# Side chains at the interface of a minibinder and a Vibrio VOC family protein

The target, a VOC family protein from Vibrio: MLTINSFVLYVENIHVSQTFYSRLFDCEVTLLSPTFASMPLSHSVKLTLKQSDALTPISMVKGGGAELSLSVADGHQLELVYNKWKEMGVDFIQPPMTSVYGLNFVATDPDKHRIRVFISE

The starting minibinder, 84 residues long: MERALRRFARVPALRPEAQGTLRDLQYLLRAREAVRRRGERYEARGATPAQRAQIRELEAAIEQGMGFVRMDYLDLRRRYRASQ

Co-folded model of the target and the binder:
Amino acid sequence: MLTINSFVLYVENIHVSQTFYSRLFDCEVTLLSPTFASMPLSHSVKLTLKQSDALTPISMVKGGGAELSLSVADGHQLELVYNKWKEMGVDFIQPPMTSVYGLNFVATDPDKHRIRVFISE
Amino acid sequence: MERALRRFARVPALRPEAQGTLRDLQYLLRAREAVRRRGERYEARGATPAQRAQIRELEAAIEQGMGFVRMDYLDLRRRYRASQ
Repeated sequence: MLTINSFVLYVENIHVSQTFYSRLFDCEVTLLSPTFASMPLSHSVKLTLKQSDALTPISMVKGGGAELSLSVADGHQLELVYNKWKEMGVDFIQPPMTSVYGLNFVATDPDKHRIRVFISE
Repeated sequence: MERALRRFARVPALRPEAQGTLRDLQYLLRAREAVRRRGERYEARGATPAQRAQIRELEAAIEQGMGFVRMDYLDLRRRYRASQ
């Protein structure tokens, strides 16, 4: 039986990304080697950071082709998260706006991986 | 695997990658032992479900990291053999 154990983000600088994600989600991002870090994503799935110049096989693509998608309870919570991340200096490619998926915004990490926050109800 | 990576590092064209892979391996081996010892300390004091889950999560993350090292090692070994 095949199961997904982790999602791997390729990053240019493991320490910059470790700091970014630990602050963004207020959680521990554990550096397990000079080129590899891990954090919990859900019960049995991890989000891992792998330094892109230490990949085999090598990848020319860094970010922008996938996104982390998260929900918050309502528009008030969404605005609180948006303002908090804005104060932290997070970059955004879409401010809070309503689309076919409801109120949402899109941020980027240091390597341009996308992070979308939307309301669940 | 460690002994082989040291041998690969003697080939100038492979050296930076072999040394990097060796550092990753050494770090992961130390992390695995540290996590094992932490788990033993938890169990000695009646480990909670949360503590056991933490240990399992760390062990799984370390095994994923070891997987990256194994892929690097196999690639380096292939290139080393081609250079002989």

The site is a surface of beta strands and adjoining loops. On the target, hydrophobic Leu32 and Phe36 lie among serines, threonines and the positively charged Lys46 and Lys50. Binder helix 2 meets the target from Leu32 to Thr35, while helix 3 crosses the strands and reaches target Thr56 in a loop.

All structures and effects on binding here are computational judgments of a predicted interface, not measurements. Each candidate alters the parent sequence, the best design so far. Residues belong to the binder unless identified as the target's.

## 1. Y27N

Y27N is predicted to be tolerated, and the parent sequence stays. Tyr27 on helix 2 rests against target Ser33 and Pro34, and the smaller asparagine keeps these contacts, suggesting that the aromatic ring is dispensable.

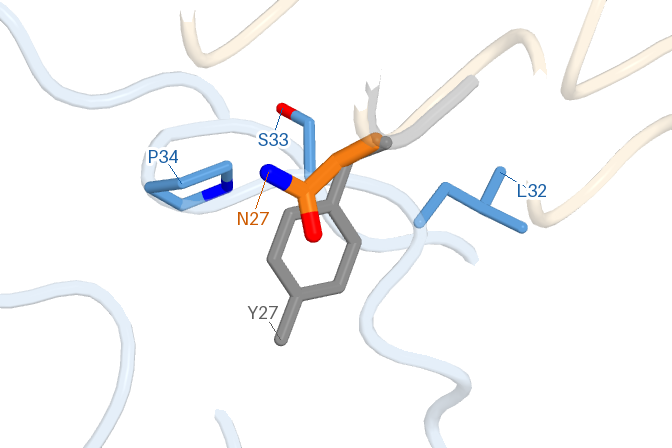
Y27N beside target Leu32, Ser33 and Pro34, with the old side chain gray, the new one orange and target residues blue. Dashes in these pictures mark polar contacts in a single prediction; only those that persist from model to model count as bonds in the text.

## 2. D24T+D72K

D24T+D72K is computed to be strongly unfavorable. In the parent, Asp24 hydrogen-bonds to target Ser33 and Thr35, including the latter's backbone, and Asp72 bonds to target Thr56. The candidate cannot be placed reliably on the target. Losing the Asp24 network is a plausible cause, though the lysine may contribute.

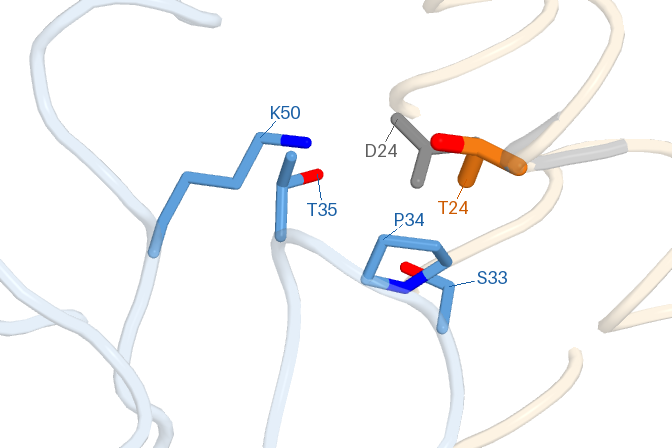
D24T laid onto the parent's pose, near target Ser33, Pro34, Thr35 and Lys50.

## 3. F68Y+D72A

The pair F68Y+D72A is predicted to be advantageous and enters the parent sequence. On helix 3, Tyr68 keeps the phenylalanine's contacts with target Phe36 and Lys50 and trades target Val8 for Leu55. Ala72 gives up the hydrogen bond to target Thr56, and Gln64 loses its packing against target Thr48. A hydroxyl-bearing ring may suit this partly polar patch, but neither change is tested alone.

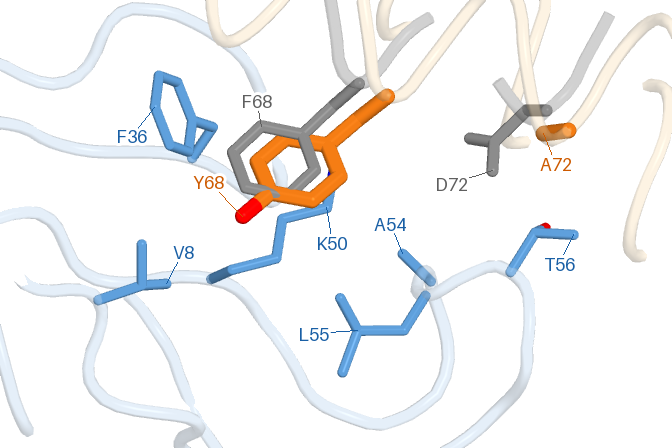
F68Y+D72A with target Val8, Phe36, Lys50, Leu55 and Thr56.

## 4. A61F

On its own, A61F is predicted to be severely damaging. Ala61 on helix 3 sits against target Lys46, whereas phenylalanine yields no dependable arrangement of the complex. The helix probably lies so close to the strands here that a methyl group fits and a ring does not.

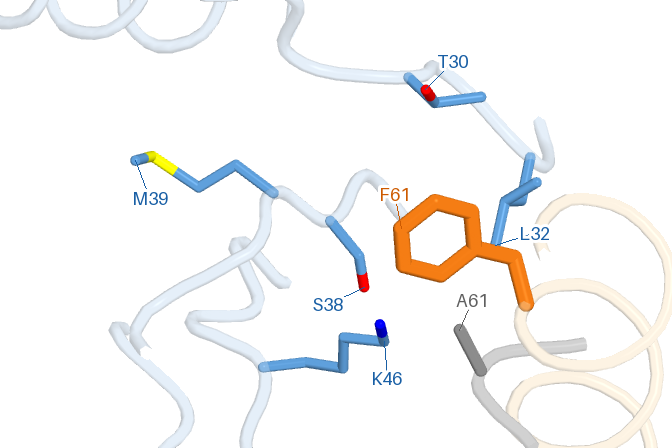
A61F among target Thr30, Leu32, Ser38, Met39 and Lys46.

## 5. A60S

A60S is computed to be favorable and is carried forward. Ala60 only grazes target Lys46, while serine forms a hydrogen bond with it. The likely benefit is an acceptor for the lysine's ammonium group with very little added bulk.

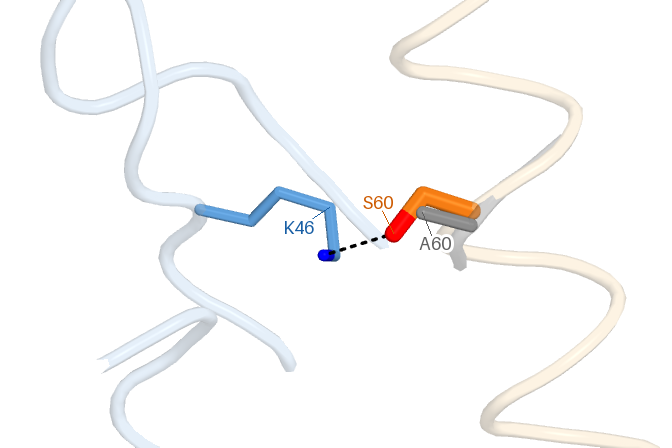
A60S next to target Lys46.

## 6. Y27A+E57H

Together, Y27A+E57H are predicted to be advantageous, giving a new parent sequence. Ala27 retains contact with target Ser33 but releases Pro34. On helix 3, Glu57 only skims the target from Ser42 to Lys46; His57 hydrogen-bonds to target Ser38 and lies against that residue, Met39, Pro40 and Lys46. Binder Gln64 also gains a bond to target Lys46. The histidine's closer fit is an appealing explanation, although Ala27 may share the credit.

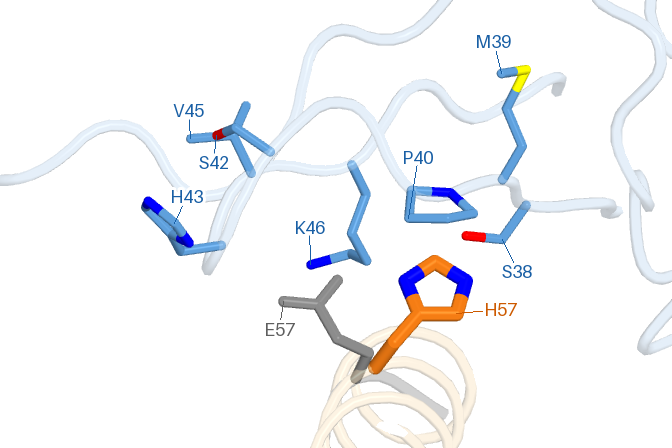
E57H with target Ser38, Met39, Pro40 and Lys46.

## 7. A61R+Q64M

A61R+Q64M is computed to be highly unfavorable, with no trustworthy placement of the binder. Arginine puts a long, positive side chain where alanine meets target Lys46. Methionine cannot reproduce the hydrogen bonds from Gln64 to target Ser6, Lys46 and Thr48. Crowding, repulsion and lost polar contacts could each contribute.

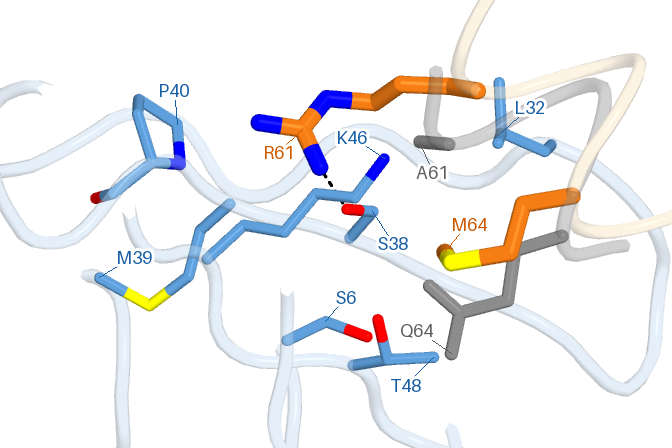
A61R+Q64M near target Ser6, Leu32, Ser38, Lys46 and Thr48.

## 8. E17K+M71D

The candidate E17K+M71D is computed to be favorable, and both changes are kept. Glu17 on helix 2 has no consistent partner, but Lys17 donates a hydrogen bond to target Thr56. Position 71 hardly reaches that threonine as either methionine or aspartate. The new bond may explain the gain, though its effect is not isolated.

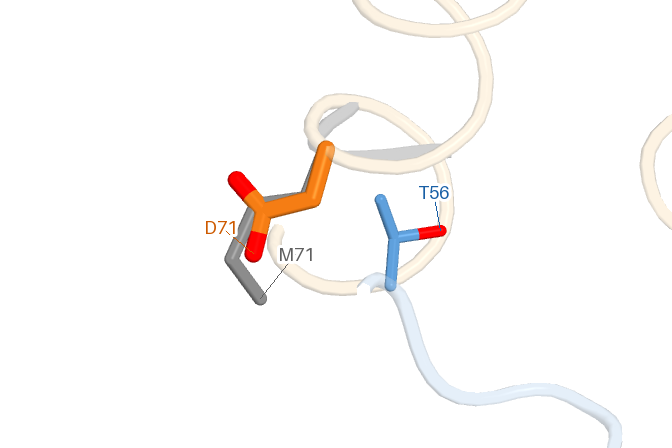
M71D beside target Thr56.

## 9. D24F+D71Y

D24F+D71Y is predicted to be very damaging, and the binder's position becomes uncertain. A phenylalanine side chain cannot accept the hydrogen bonds that Asp24 receives from target Ser33 and Thr35. Since Asp71 has only marginal contact with target Thr56 to lose, suspicion falls mainly on position 24.

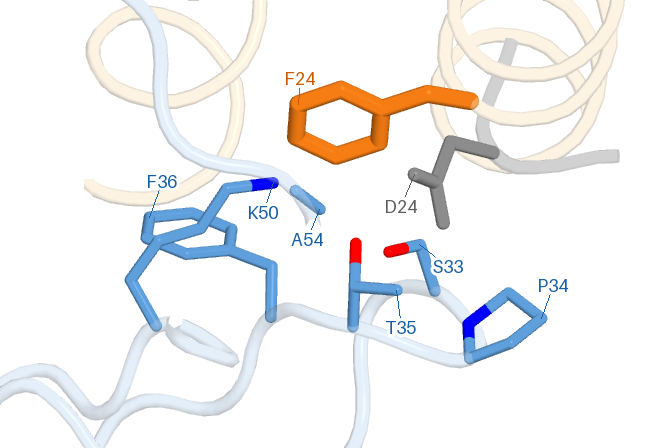
D24F with target Ser33, Pro34, Thr35, Phe36 and Lys50.

## 10. S60D+G65W

Combining S60D+G65W is computed to be strongly unfavorable. Asp60 still touches target Lys46 but loses the serine's hydrogen bond, despite its complementary charge. Gly65 scarcely meets target Phe36, whereas Trp65 presses against target Leu32, Ser33 and Phe36. Meanwhile, Asp24 loses its hold on target Ser33 and the Thr35 backbone. The bulky indole may make its new contacts at the expense of more valuable ones.

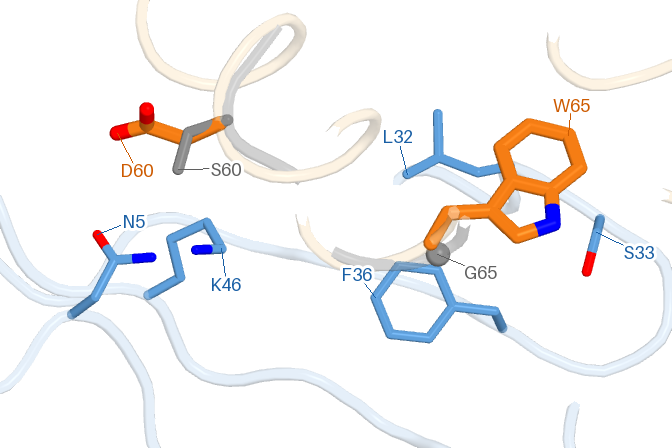
S60D+G65W among target Leu32, Ser33, Phe36 and Lys46.

## 11. H57F+D71R

H57F+D71R is predicted to be neutral and is not adopted. In the current parent, His57 rests only against target Pro40; phenylalanine also covers target Ser38, Met39 and Lys46. Arg71, like aspartate, remains at the fringe of target Thr56, and Leu58 loses contact with target Thr30. Broader coverage at position 57 brings no net gain in this pairing.

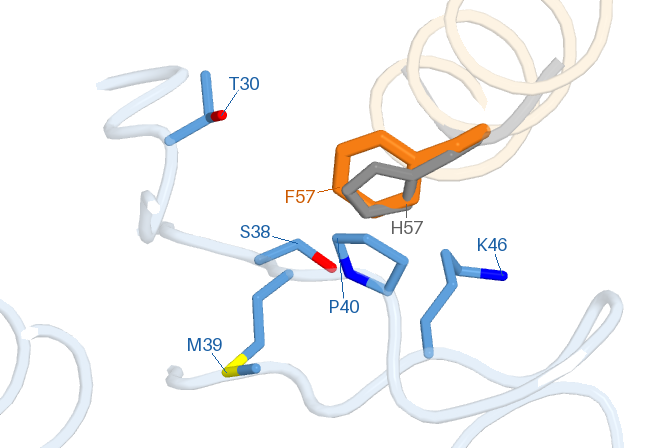
H57F with target Thr30, Ser38, Met39, Pro40 and Lys46.

## 12. L28R+L58F

The changes L28R+L58F are predicted to be severely damaging. Leu28 on helix 2 nestles against target Leu32 and Ser33. Arginine forfeits that packing and brings a positive charge near target Lys50, while Asp24 loses its bond to the backbone of target Thr35. Phe58 preserves the leucine's contact with target Thr30, so repulsion and lost packing at position 28 seem the likelier causes.

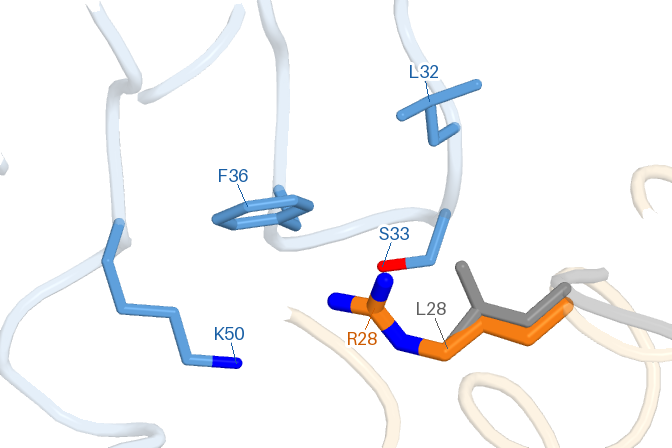
L28R near target Leu32, Ser33, Phe36 and Lys50.

## 13. A61Q+D71E

A61Q+D71E is computed to be unfavorable by a wide margin. Gln61 keeps contact with target Lys46 and adds a hydrogen bond to target Ser38, while Glu71 stays peripheral. However, Leu58 leaves target Thr30, Ser60 loses packing against target Lys46, and Gln64 loses its bond to target Thr48. This pattern suggests that extra bulk at position 61 disturbs the seating of helix 3.

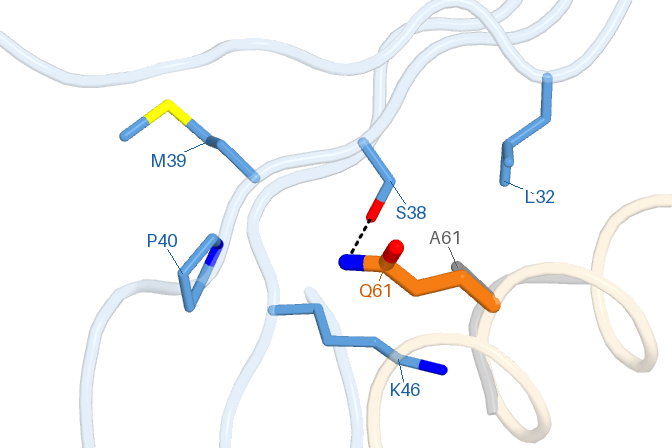
A61Q among target Leu32, Ser38, Met39, Pro40 and Lys46.

## 14. D24H+H57W

With D24H+H57W, the predicted effect is highly damaging. His24 touches target Pro34 and Thr35 but makes none of the aspartate's hydrogen bonds. Trp57 extends from target Pro40 to Ser38, Met39 and Lys46, much as the tolerated phenylalanine does. That resemblance points toward position 24, without excluding a cost from the larger ring.

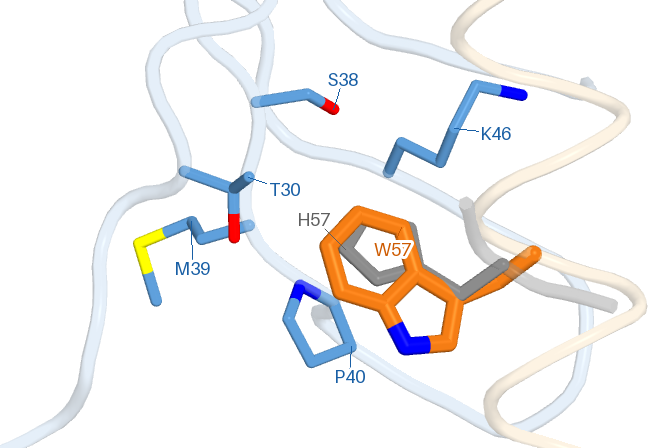
H57W with target Thr30, Ser38, Met39, Pro40 and Lys46.

## 15. R56F

R56F is computed to make little difference, so the parent sequence stands. Arg56 on helix 3 has no stable target contact, and phenylalanine merely brushes target His43 and Ser44. The position appears too peripheral for this swap to matter.

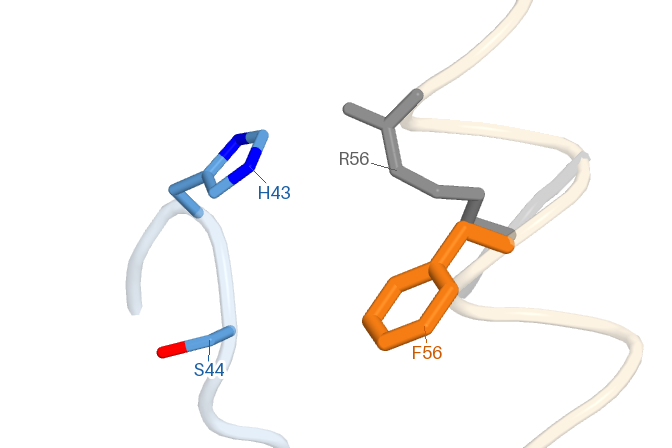
R56F beside target His43 and Ser44.

## 16. H57Y+L58V

H57Y+L58V is predicted to be tolerated but is not carried forward. Tyr57 spreads beyond target Pro40, hydrogen-bonding to target Ser38 and to the backbone there and at Met39. The shorter Val58 no longer reaches target Thr30, and Ser60 loses packing against target Lys46. Gains and losses may roughly cancel.

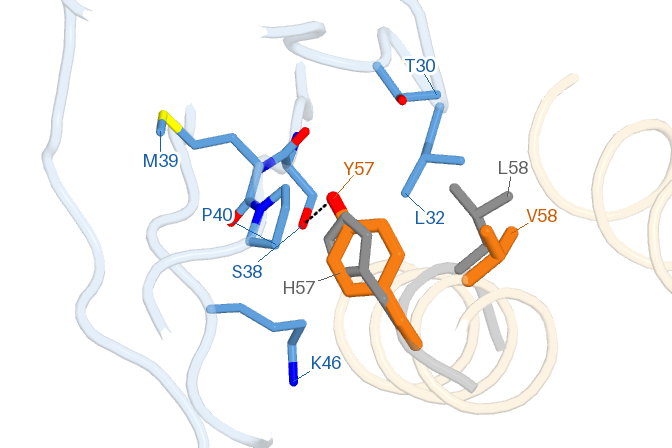
H57Y+L58V with target Thr30, Ser38, Met39, Pro40 and Lys46.

## 17. Q64E+A72T

The computed effect of Q64E+A72T is neutral, leaving the parent sequence unchanged. Glu64 keeps the bonds to target Ser6 and Thr48 and the contact with target Phe36, and now forms a salt bridge with target Lys46. Thr72 bonds to target Thr56, while Lys17 switches from that residue to the backbone of target Asp53. These look like exchanges of comparable polar contacts.

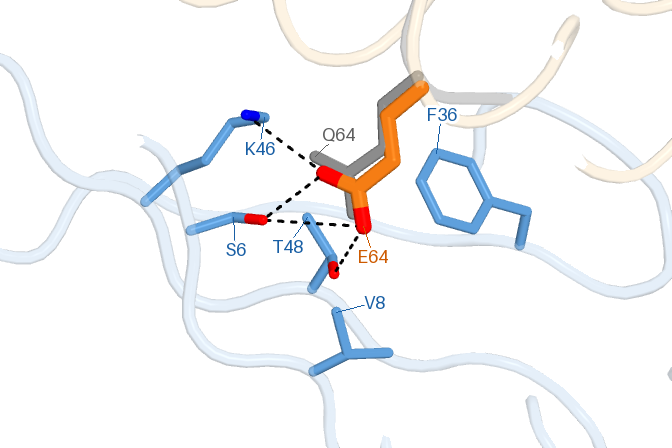
Q64E among target Ser6, Val8, Phe36, Lys46 and Thr48.

## The resulting design and what the target favors

The best design is candidate 8, which carries E17K+Y27A+E57H+A60S+F68Y+M71D+D72A. It is computed to be far more favorable than the start, and its interface is predicted with confidence.

Its sequence: MERALRRFARVPALRPKAQGTLRDLQALLRAREAVRRRGERYEARGATPAQRAQIRHLESAIEQGMGYVRDAYLDLRRRYRASQ

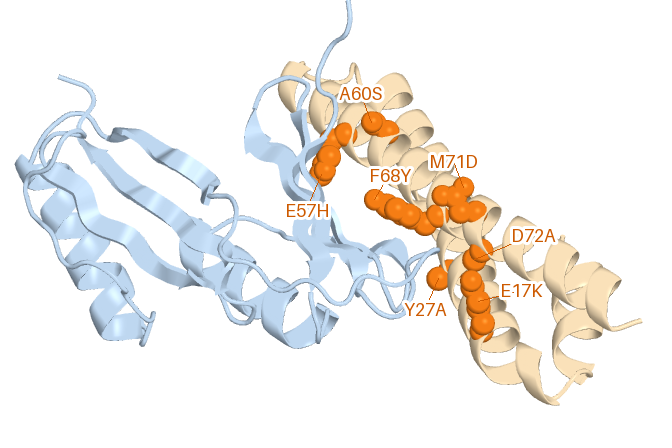
The whole final complex, with the target pale blue, the binder pale orange and side chains that differ from the start as orange spheres.

On helix 2, the predictions favor aspartate at position 24 to accept hydrogen bonds from target Ser33 and Thr35, and hydrophobic leucine at 28 against target Leu32. Every candidate replacing either fares much worse, although each also carries a second change. Lysine at 17, reaching target Thr56, belongs to a favorable pair.

On helix 3, they favor small residues facing target Lys46: a hydrogen-bonding serine at 60 and alanine at 61, both supported by single changes. Position 64 suits glutamine or glutamate, linking target Ser6, Lys46 and Thr48. Ile62 supplies hydrophobic contact with target Leu32, and Tyr68 lays a ring against target Phe36, Lys50 and Leu55. Position 57 accepts histidine, phenylalanine or tyrosine near target Pro40, while positions 27, 56, 71 and 72 allow some variety.

The predictions argue against bulk at 61 and probably 65, positive charge at 28 near target Lys50, and new contacts that come at the cost of the Asp24 or Gln64 hydrogen bonds.